# Varying a minibinder against a CdiI immunity protein

The target is a CdiI immunity protein domain-containing protein from Alphaproteobacteria.

Target sequence: MGKVGRLIEIVERLSEFDEYDTIYASEPWTEDPDAMVATGLDTGRSPPEAVEAGLEYFLEIHISREVIEGWLASIEEKPSLSAVCQRLIQYAVNDA

Starting binder sequence: SIREVEAQLDALRAENRQLRREHIQLIRAYRANEGSDGALVARIEAQIFRVWKQMRVVHEQIEERRQLLRRLRAEARRRAGQ

In silico complex, binder last:
């Protein structure tokens, strides 16, 4: 069961979560929003704790990892945690 | 070959992005209609489930291709080291 924290905190510990879990985050996704990691329902709908906290479906853990890995492979310098978080937000907003 | 697997991964990633977009729109539609037309809500729920299952399949296919690509690259490095 996830609890509401900050998206950047989740990104910092991204490797610790189950790949099939999902990040839910407060809109608008233009800064480091509130977020939680939770297991989605077997139906594919958002779990009650995310809905009750007012959090929207953001990205699944495995998608988040793949986006970061692909981006890191395309750049020469190691980015800051904030830059990684912003990359995920950009991906979520723009689907790319 | 490595090129073929890379192309397959690109196609799977594109499919994943499309499914993610569809899933988000369906979740929003579910929330917008919750508590109204029961037949419409049930149809949206069925579509969410379908898309969710497809996303799981695509993820598994991506993971399989990533593992295969890792093996092929390792084999190529061993041959080049001769």
């Amino acid at each position: 069961m996830g609890k509401v924290g900050r998206l950047i905190e989740i990104v910092e510990r991204l490797s610790e979560f189950d790949e099939y879990d999902t990040i839910y985050a407060s809109e608008p996704w233009t800064e480091d929003p509130d977020a939680m990691v939770a297991t989605g329902l077997d139906t594919g709908r958002s779990p009650p704790e995310a809905v009750e906290a007012g959090l929207e479906y953001f990205l699944e853990i495995h998608i988040s990892r793949e986006v970061i890995e692909g981006w890191l492979a395309s750049i020469e310098e190691k980015p800051s945690l904030s830059a990684v978080c912003q990359r995920l937000i950009q991906y979520a907003v723009n689907d790319a | 070959s490595i090129r073929e697997v890379e192309a397959q991964l690109d196609a799977l990633r594109a499919e994943n992005r499309q499914l993610r977009r569809e899933h988000i729109q369906l979740i929003r539609a579910y929330r917008a209609n919750e508590g109204s037309d029961g037949a419409l809500v049930a149809r949206i729920e069925a579509q969410i489930f379908r898309v969710w299952k497809q996303m799981r399949v695509v993820h598994e296919q991506i993971e399989e291709r990533r593992q295969l690509l890792r093996r092929l690259r390792a084999e190529a490095r061993r041959r080049a080291g001769q």

All structures and binding effects here are computed predictions, so experiments might show something different.

## Step 1. What does R28→N + E45→W do to the starting binder?

Result: Predicted affinity decreases. In the starting binder, R28 on helix 1 forms a salt bridge with target E27, and E45 on helix 2 forms one with target R45. Neutral replacements cannot keep these charge pairs, though neither swap is tested alone.

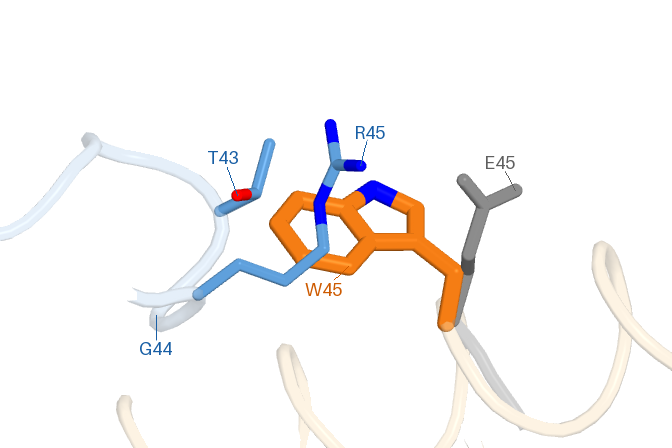
E45→W laid onto the earlier pose near target T43, G44 and R45, with the old side chain gray, the new one orange and target residues blue. In every panel, a dashed line is a polar contact in that particular model; the text goes by what most predictions agree on, which may be fewer bonds.

## Step 2. How does R56→W fare?

Result: The variant ranks lower than the start. Binder R56, on helix 2, only grazes target Y20, and the variant cannot be placed reliably, so contacts do not explain the loss.

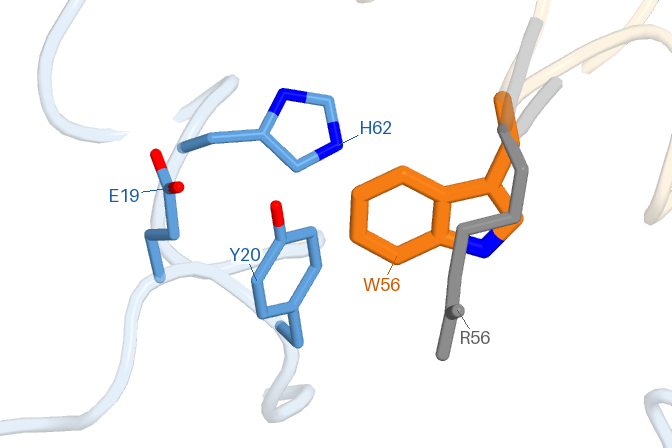
R56→W with target E19, Y20 and H62.

## Step 3. What follows from R20→V + I62→Y?

Result: The pair is predicted to impair binding. Binder R20, on helix 1, lies against target Y57, L59 and A92, hydrogen-bonds to the backbone of F58 and A92, and pairs with D95. Valine lacks that reach and polarity, a likely cause. Binder I62, on helix 2, only brushes target E66, but its swap may also contribute.

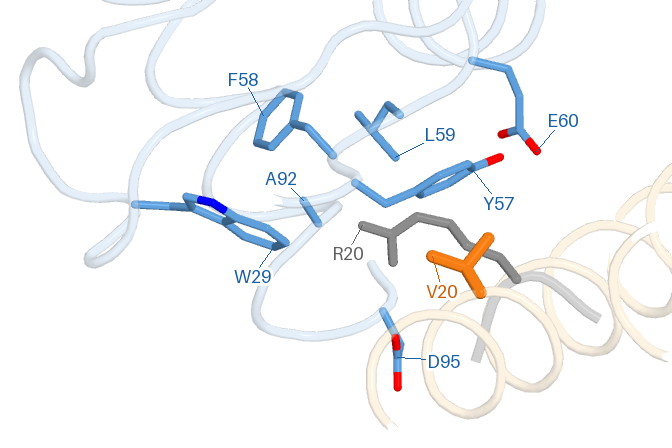
R20→V with target Y57, F58, L59, A92 and D95.

## Step 4. What about N16→E + R28→P + Y30→R + M55→I?

Result: This is a predicted loss, with no dependable bound structure. Beforehand, binder N16 touches target I63, binder R28 pairs with target E27, binder Y30 hydrogen-bonds to target R45, and binder M55 skims target Y57 and E60. Proline may distort helix 1, and the new arginine may repel target R45.

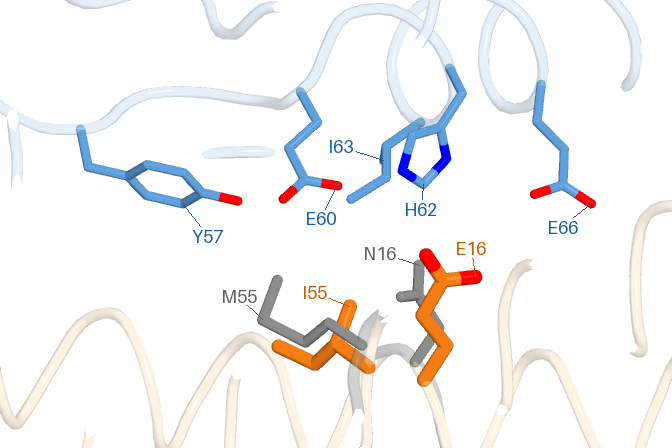
N16→E + M55→I laid onto the earlier pose near target Y57, E60 and I63.

## Step 5. Does R66→A change anything?

Result: The ranking is about level, and the swap is not kept. Binder R66, on helix 2, gives up its salt bridge with target E69, but binder R70 takes over that pairing, which may compensate.

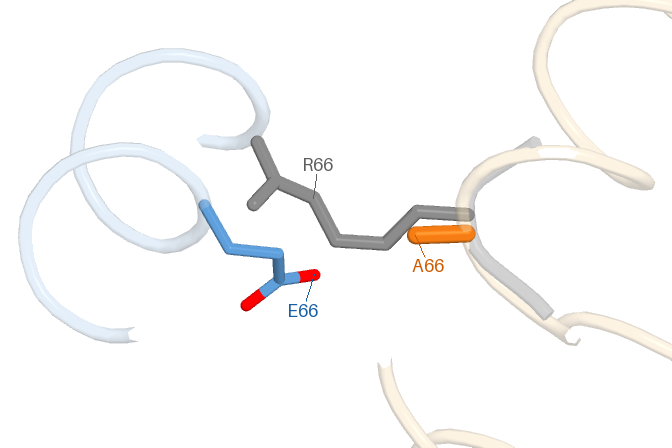
R66→A near target E66, with the old binder laid onto the new pose.

## Step 6. How does R20→M + R28→G compare?

Result: It ranks lower than the start. Methionine is long but cannot reproduce binder R20's hydrogen bonds or its salt bridge with target D95. Glycine removes the partner of target E27 and may loosen the helix. Either could explain the loss.

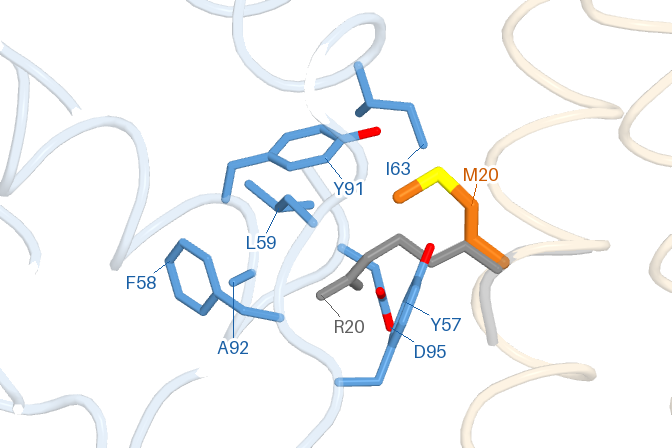
R20→M laid onto the earlier pose near target Y57, F58, A92 and D95.

## Step 7. What is the effect of R13→E?

Result: Predicted affinity is essentially unchanged, and the start stays in place. Binder R13, on helix 1, forms a salt bridge with target E66, whereas glutamate finds no lasting partner. Binder R21 and R66 also lose contacts with target D95 and E69, respectively, suggesting that these interactions are dispensable here.

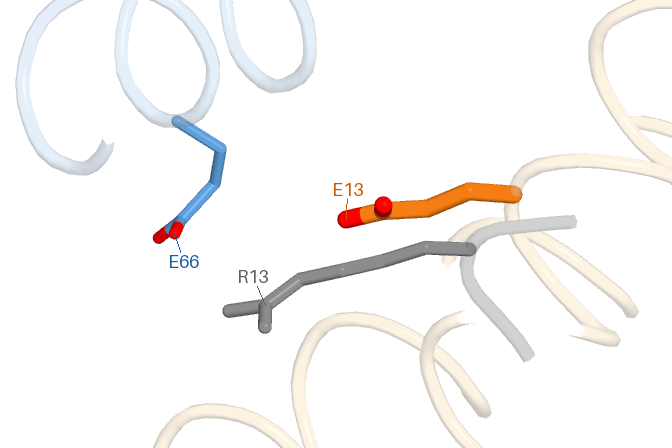
R13→E with target E66.

## Step 8. Where does R20→K + I27→R rank?

Result: It ranks lower. Lysine keeps binder R20's charge but lacks the branched group that donates hydrogen bonds in several directions. Binder I27, on helix 1, rests against target R45, where arginine could be repelled. Both explanations are tentative, as the variant's placement is uncertain.

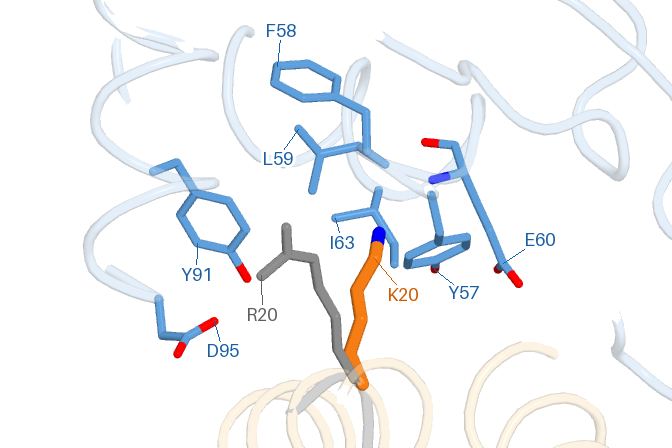
R20→K laid onto the earlier pose near target Y57, F58, L59 and D95.

## Step 9. What happens with H23→W?

Result: Predicted affinity decreases. Binder H23, on helix 1, hydrogen-bonds to the backbone of target G44 and sits against target Y57. Tryptophan's larger, rigid rings may not fit that arrangement.

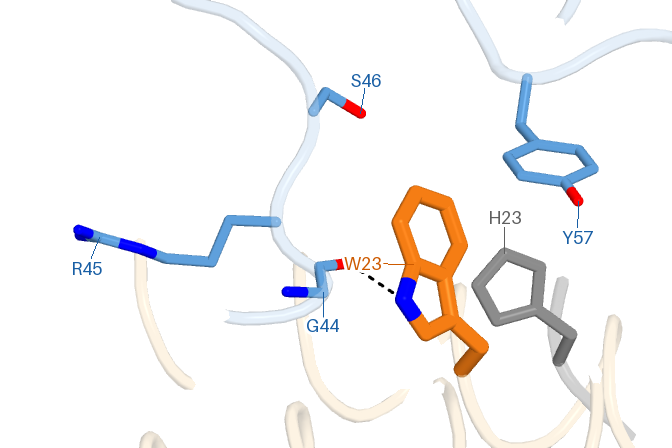
H23→W with target G44, R45, S46 and Y57.

## Step 10. How does R21→E + Y30→E + F49→V + E63→R fare?

Result: The set is predicted to impair binding. Binder R21, Y30 and F49 originally contact target D95, R45 and T43, respectively. The swaps put an acid near target D95 and remove aromatic surface. Arginine at binder position 63 could suit nearby target E19, but its effect cannot be separated here.

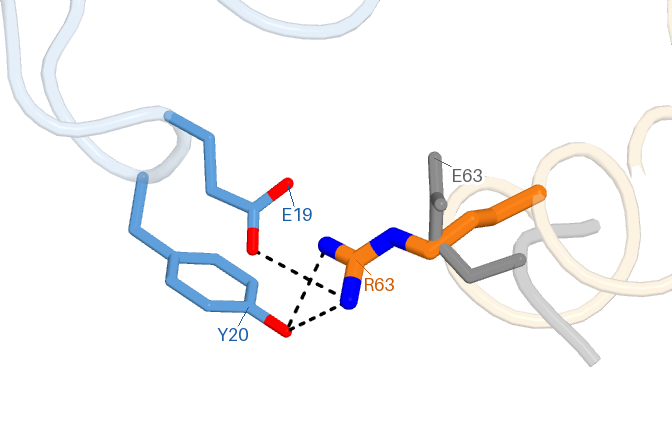
E63→R with target E19 and Y20.

## Step 11. What comes of I24→Y + H59→S?

Result: The outcome is a predicted loss. Binder I24, on helix 1, meets target Y57, where tyrosine may be too bulky. Binder H59, on helix 2, lies against target Y20 and H62 and hydrogen-bonds to the latter; serine is probably too short to do likewise.

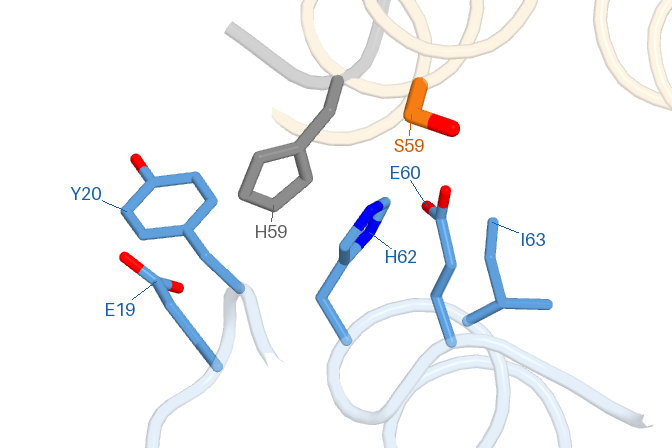
H59→S with target E19, Y20 and H62.

## Step 12. What does R56→Y do?

Result: Predicted affinity decreases. Binder R56's faint contact with target Y20 again explains little. Together with step 2, this suggests that the position disfavors aromatic rings or benefits from positive charge.

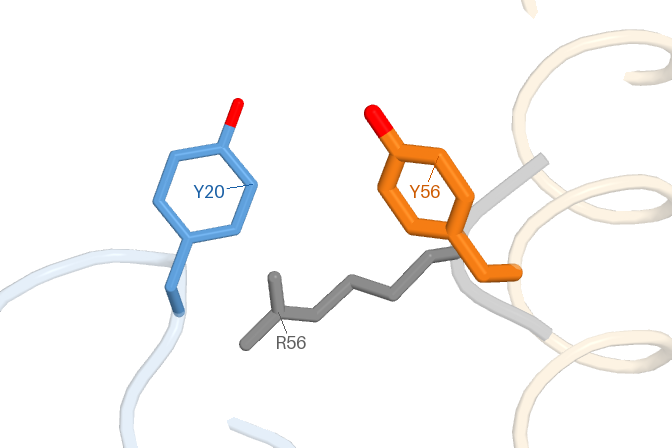
R56→Y with target Y20.

## Step 13. How does I27→L compare?

Result: It ranks far higher than the start and becomes the best design so far. Binder L27 keeps the contact with target R45 and also reaches target Y57. Leucine branches farther from the backbone than isoleucine, which may suit both this surface and the helix. Elsewhere, binder R56 gains a hydrogen bond to the backbone of target Y20, while binder H59 loses its bond to target H62.

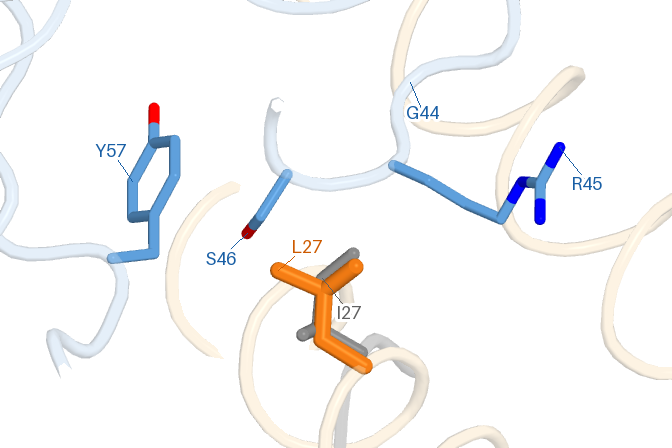
I27→L with target G44, R45, S46 and Y57.

## Step 14. What follows from adding L9→V + E45→A?

Result: Predicted affinity decreases, and both swaps are dropped. Binder position 9, on helix 1, has no lasting target contact either way. Alanine removes the salt bridge to target R45, the more plausible cause, though binder N16 and R17 also lose contacts with target I63 and D95, respectively.

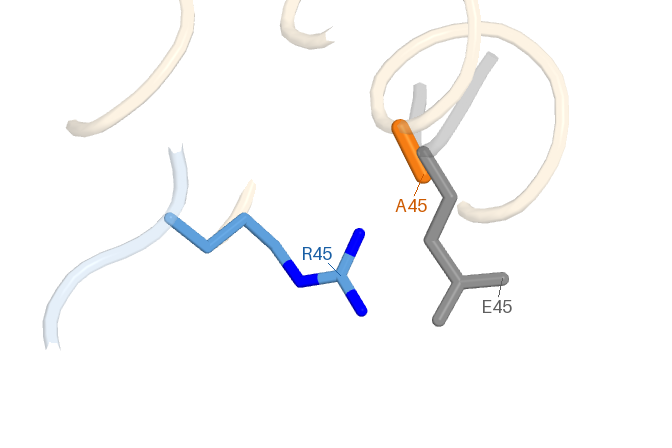
E45→A with target R45.

## Step 15. What is the effect of N16→R + E63→R?

Result: The pair is predicted to improve binding and is carried forward. On helix 1, binder R16 still touches target I63 and adds a salt bridge with target E66. On helix 2, binder R63 replaces a like-charge encounter with target E19 by a salt bridge, and hydrogen-bonds to target Y20. Better charge matching may outweigh binder R17's lost contacts with target Y91 and D95.

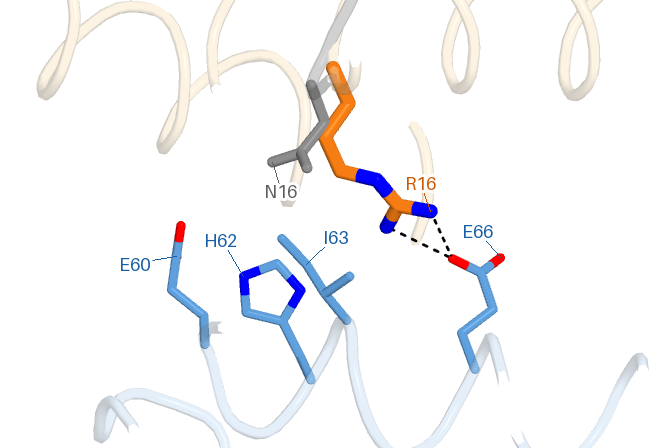
N16→R with target E60, H62, I63 and E66.

## Step 16. Where does R16→N + W52→Y + R56→K + I62→M rank?

Result: It ranks higher and becomes the best design so far. Restored binder N16 trades the salt bridge with target E66 for a hydrogen bond to target E60. On helix 2, binder Y52 keeps target G44 and meets D42 instead of E60, while flexible binder M62 reaches the hydrophobic target I63. Binder K56 stays positive and only grazes target Y20, and binder R17 regains target Y91 and D95. No single swap can be credited.

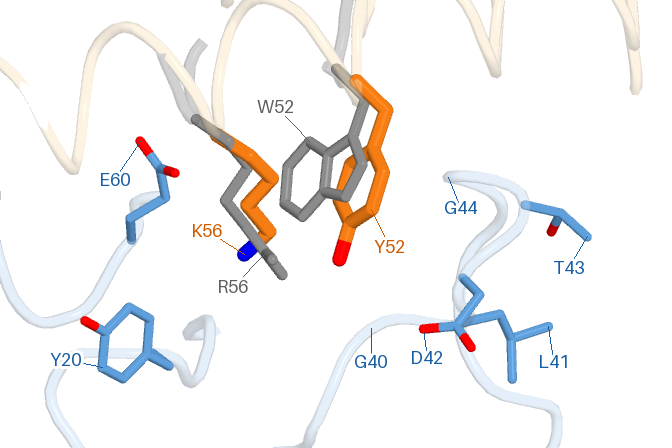
W52→Y + R56→K with target Y20, D42, G44 and E60.

## Step 17. What happens with N16→H + H23→R + Y30→F + E60→K?

Result: Predicted affinity holds about steady, and the swaps are not kept. Binder H16 preserves the hydrogen bond to target E60. Binder R23 adds a salt bridge to that residue while retaining target G44 and Y57. However, binder F30 cannot hydrogen-bond to target R45, and binder K60 loses target Y20. Gains and losses may cancel.

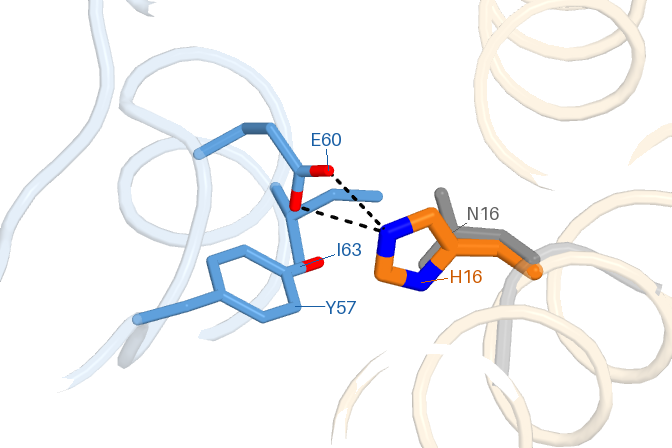
N16→H with target Y57, E60 and I63.

## Step 18. What about R21→Y + L27→S + Y30→L + F49→D?

Result: This is a large predicted loss, and the variant cannot be positioned reliably. Binder R21 supplies the charge that pairs with target D95, while binder L27, Y30 and F49 together cover target Y57, R45 and T43. Removing that charge and shrinking these side chains probably undermines several contacts at once.

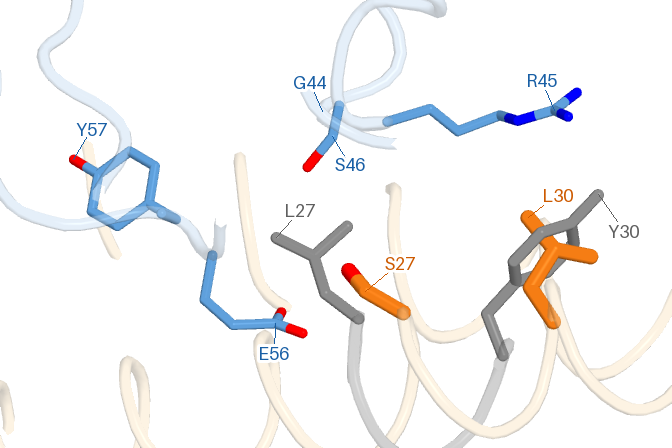
L27→S + Y30→L with target R45, E56 and Y57.

## What this target wants from a binder

The overall best is the design from step 16. It carries I27→L + W52→Y + R56→K + I62→M + E63→R, ranks far higher than the start, and has a confidently predicted interface.

Final binder sequence: SIREVEAQLDALRAENRQLRREHIQLLRAYRANEGSDGALVARIEAQIFRVYKQMKVVHEQMRERRQLLRRLRAEARRRAGQ

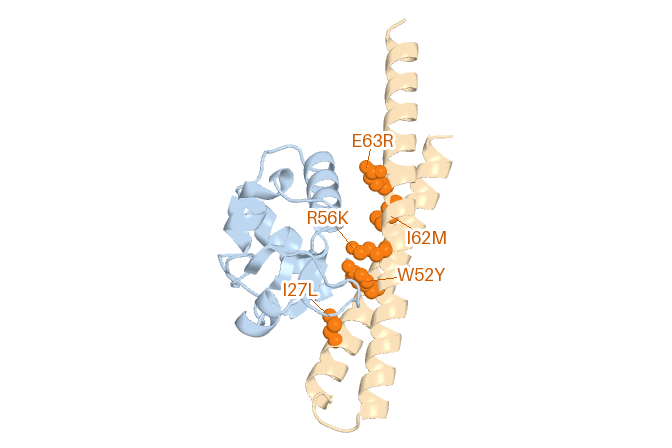
The final complex, with the target pale blue, the binder pale orange and side chains that differ from the start as orange spheres.

On binder helix 1, the predictions favor leucine at 27 against target R45 and Y57, the only gain traced to a single swap. They also favor keeping arginine at 20 for the target's backbone and D95, and a hydrogen-bond donor such as histidine at 23 for target G44. Binder I24 and Y30 extend the packing, though they and R20 are only varied alongside other positions.

Around this core, the favored designs match charges: binder R28, R31 and R63 face target E27, E56 and E19, respectively, and binder E45 faces target R45. On helix 2, aromatic F49 and Y52 cover the target's D42 to G44 loop, H59 meets target Y20 and H62, and hydrophobic M62 meets target I63. Binder positions 13, 16 and 66 appear more tolerant.

The predictions argue against tryptophan at binder position 23 and tryptophan or tyrosine at 56. Combined swaps also suggest avoiding replacements for binder R20, removal of charge at 28 or 45, and small polar side chains at 27 and 49.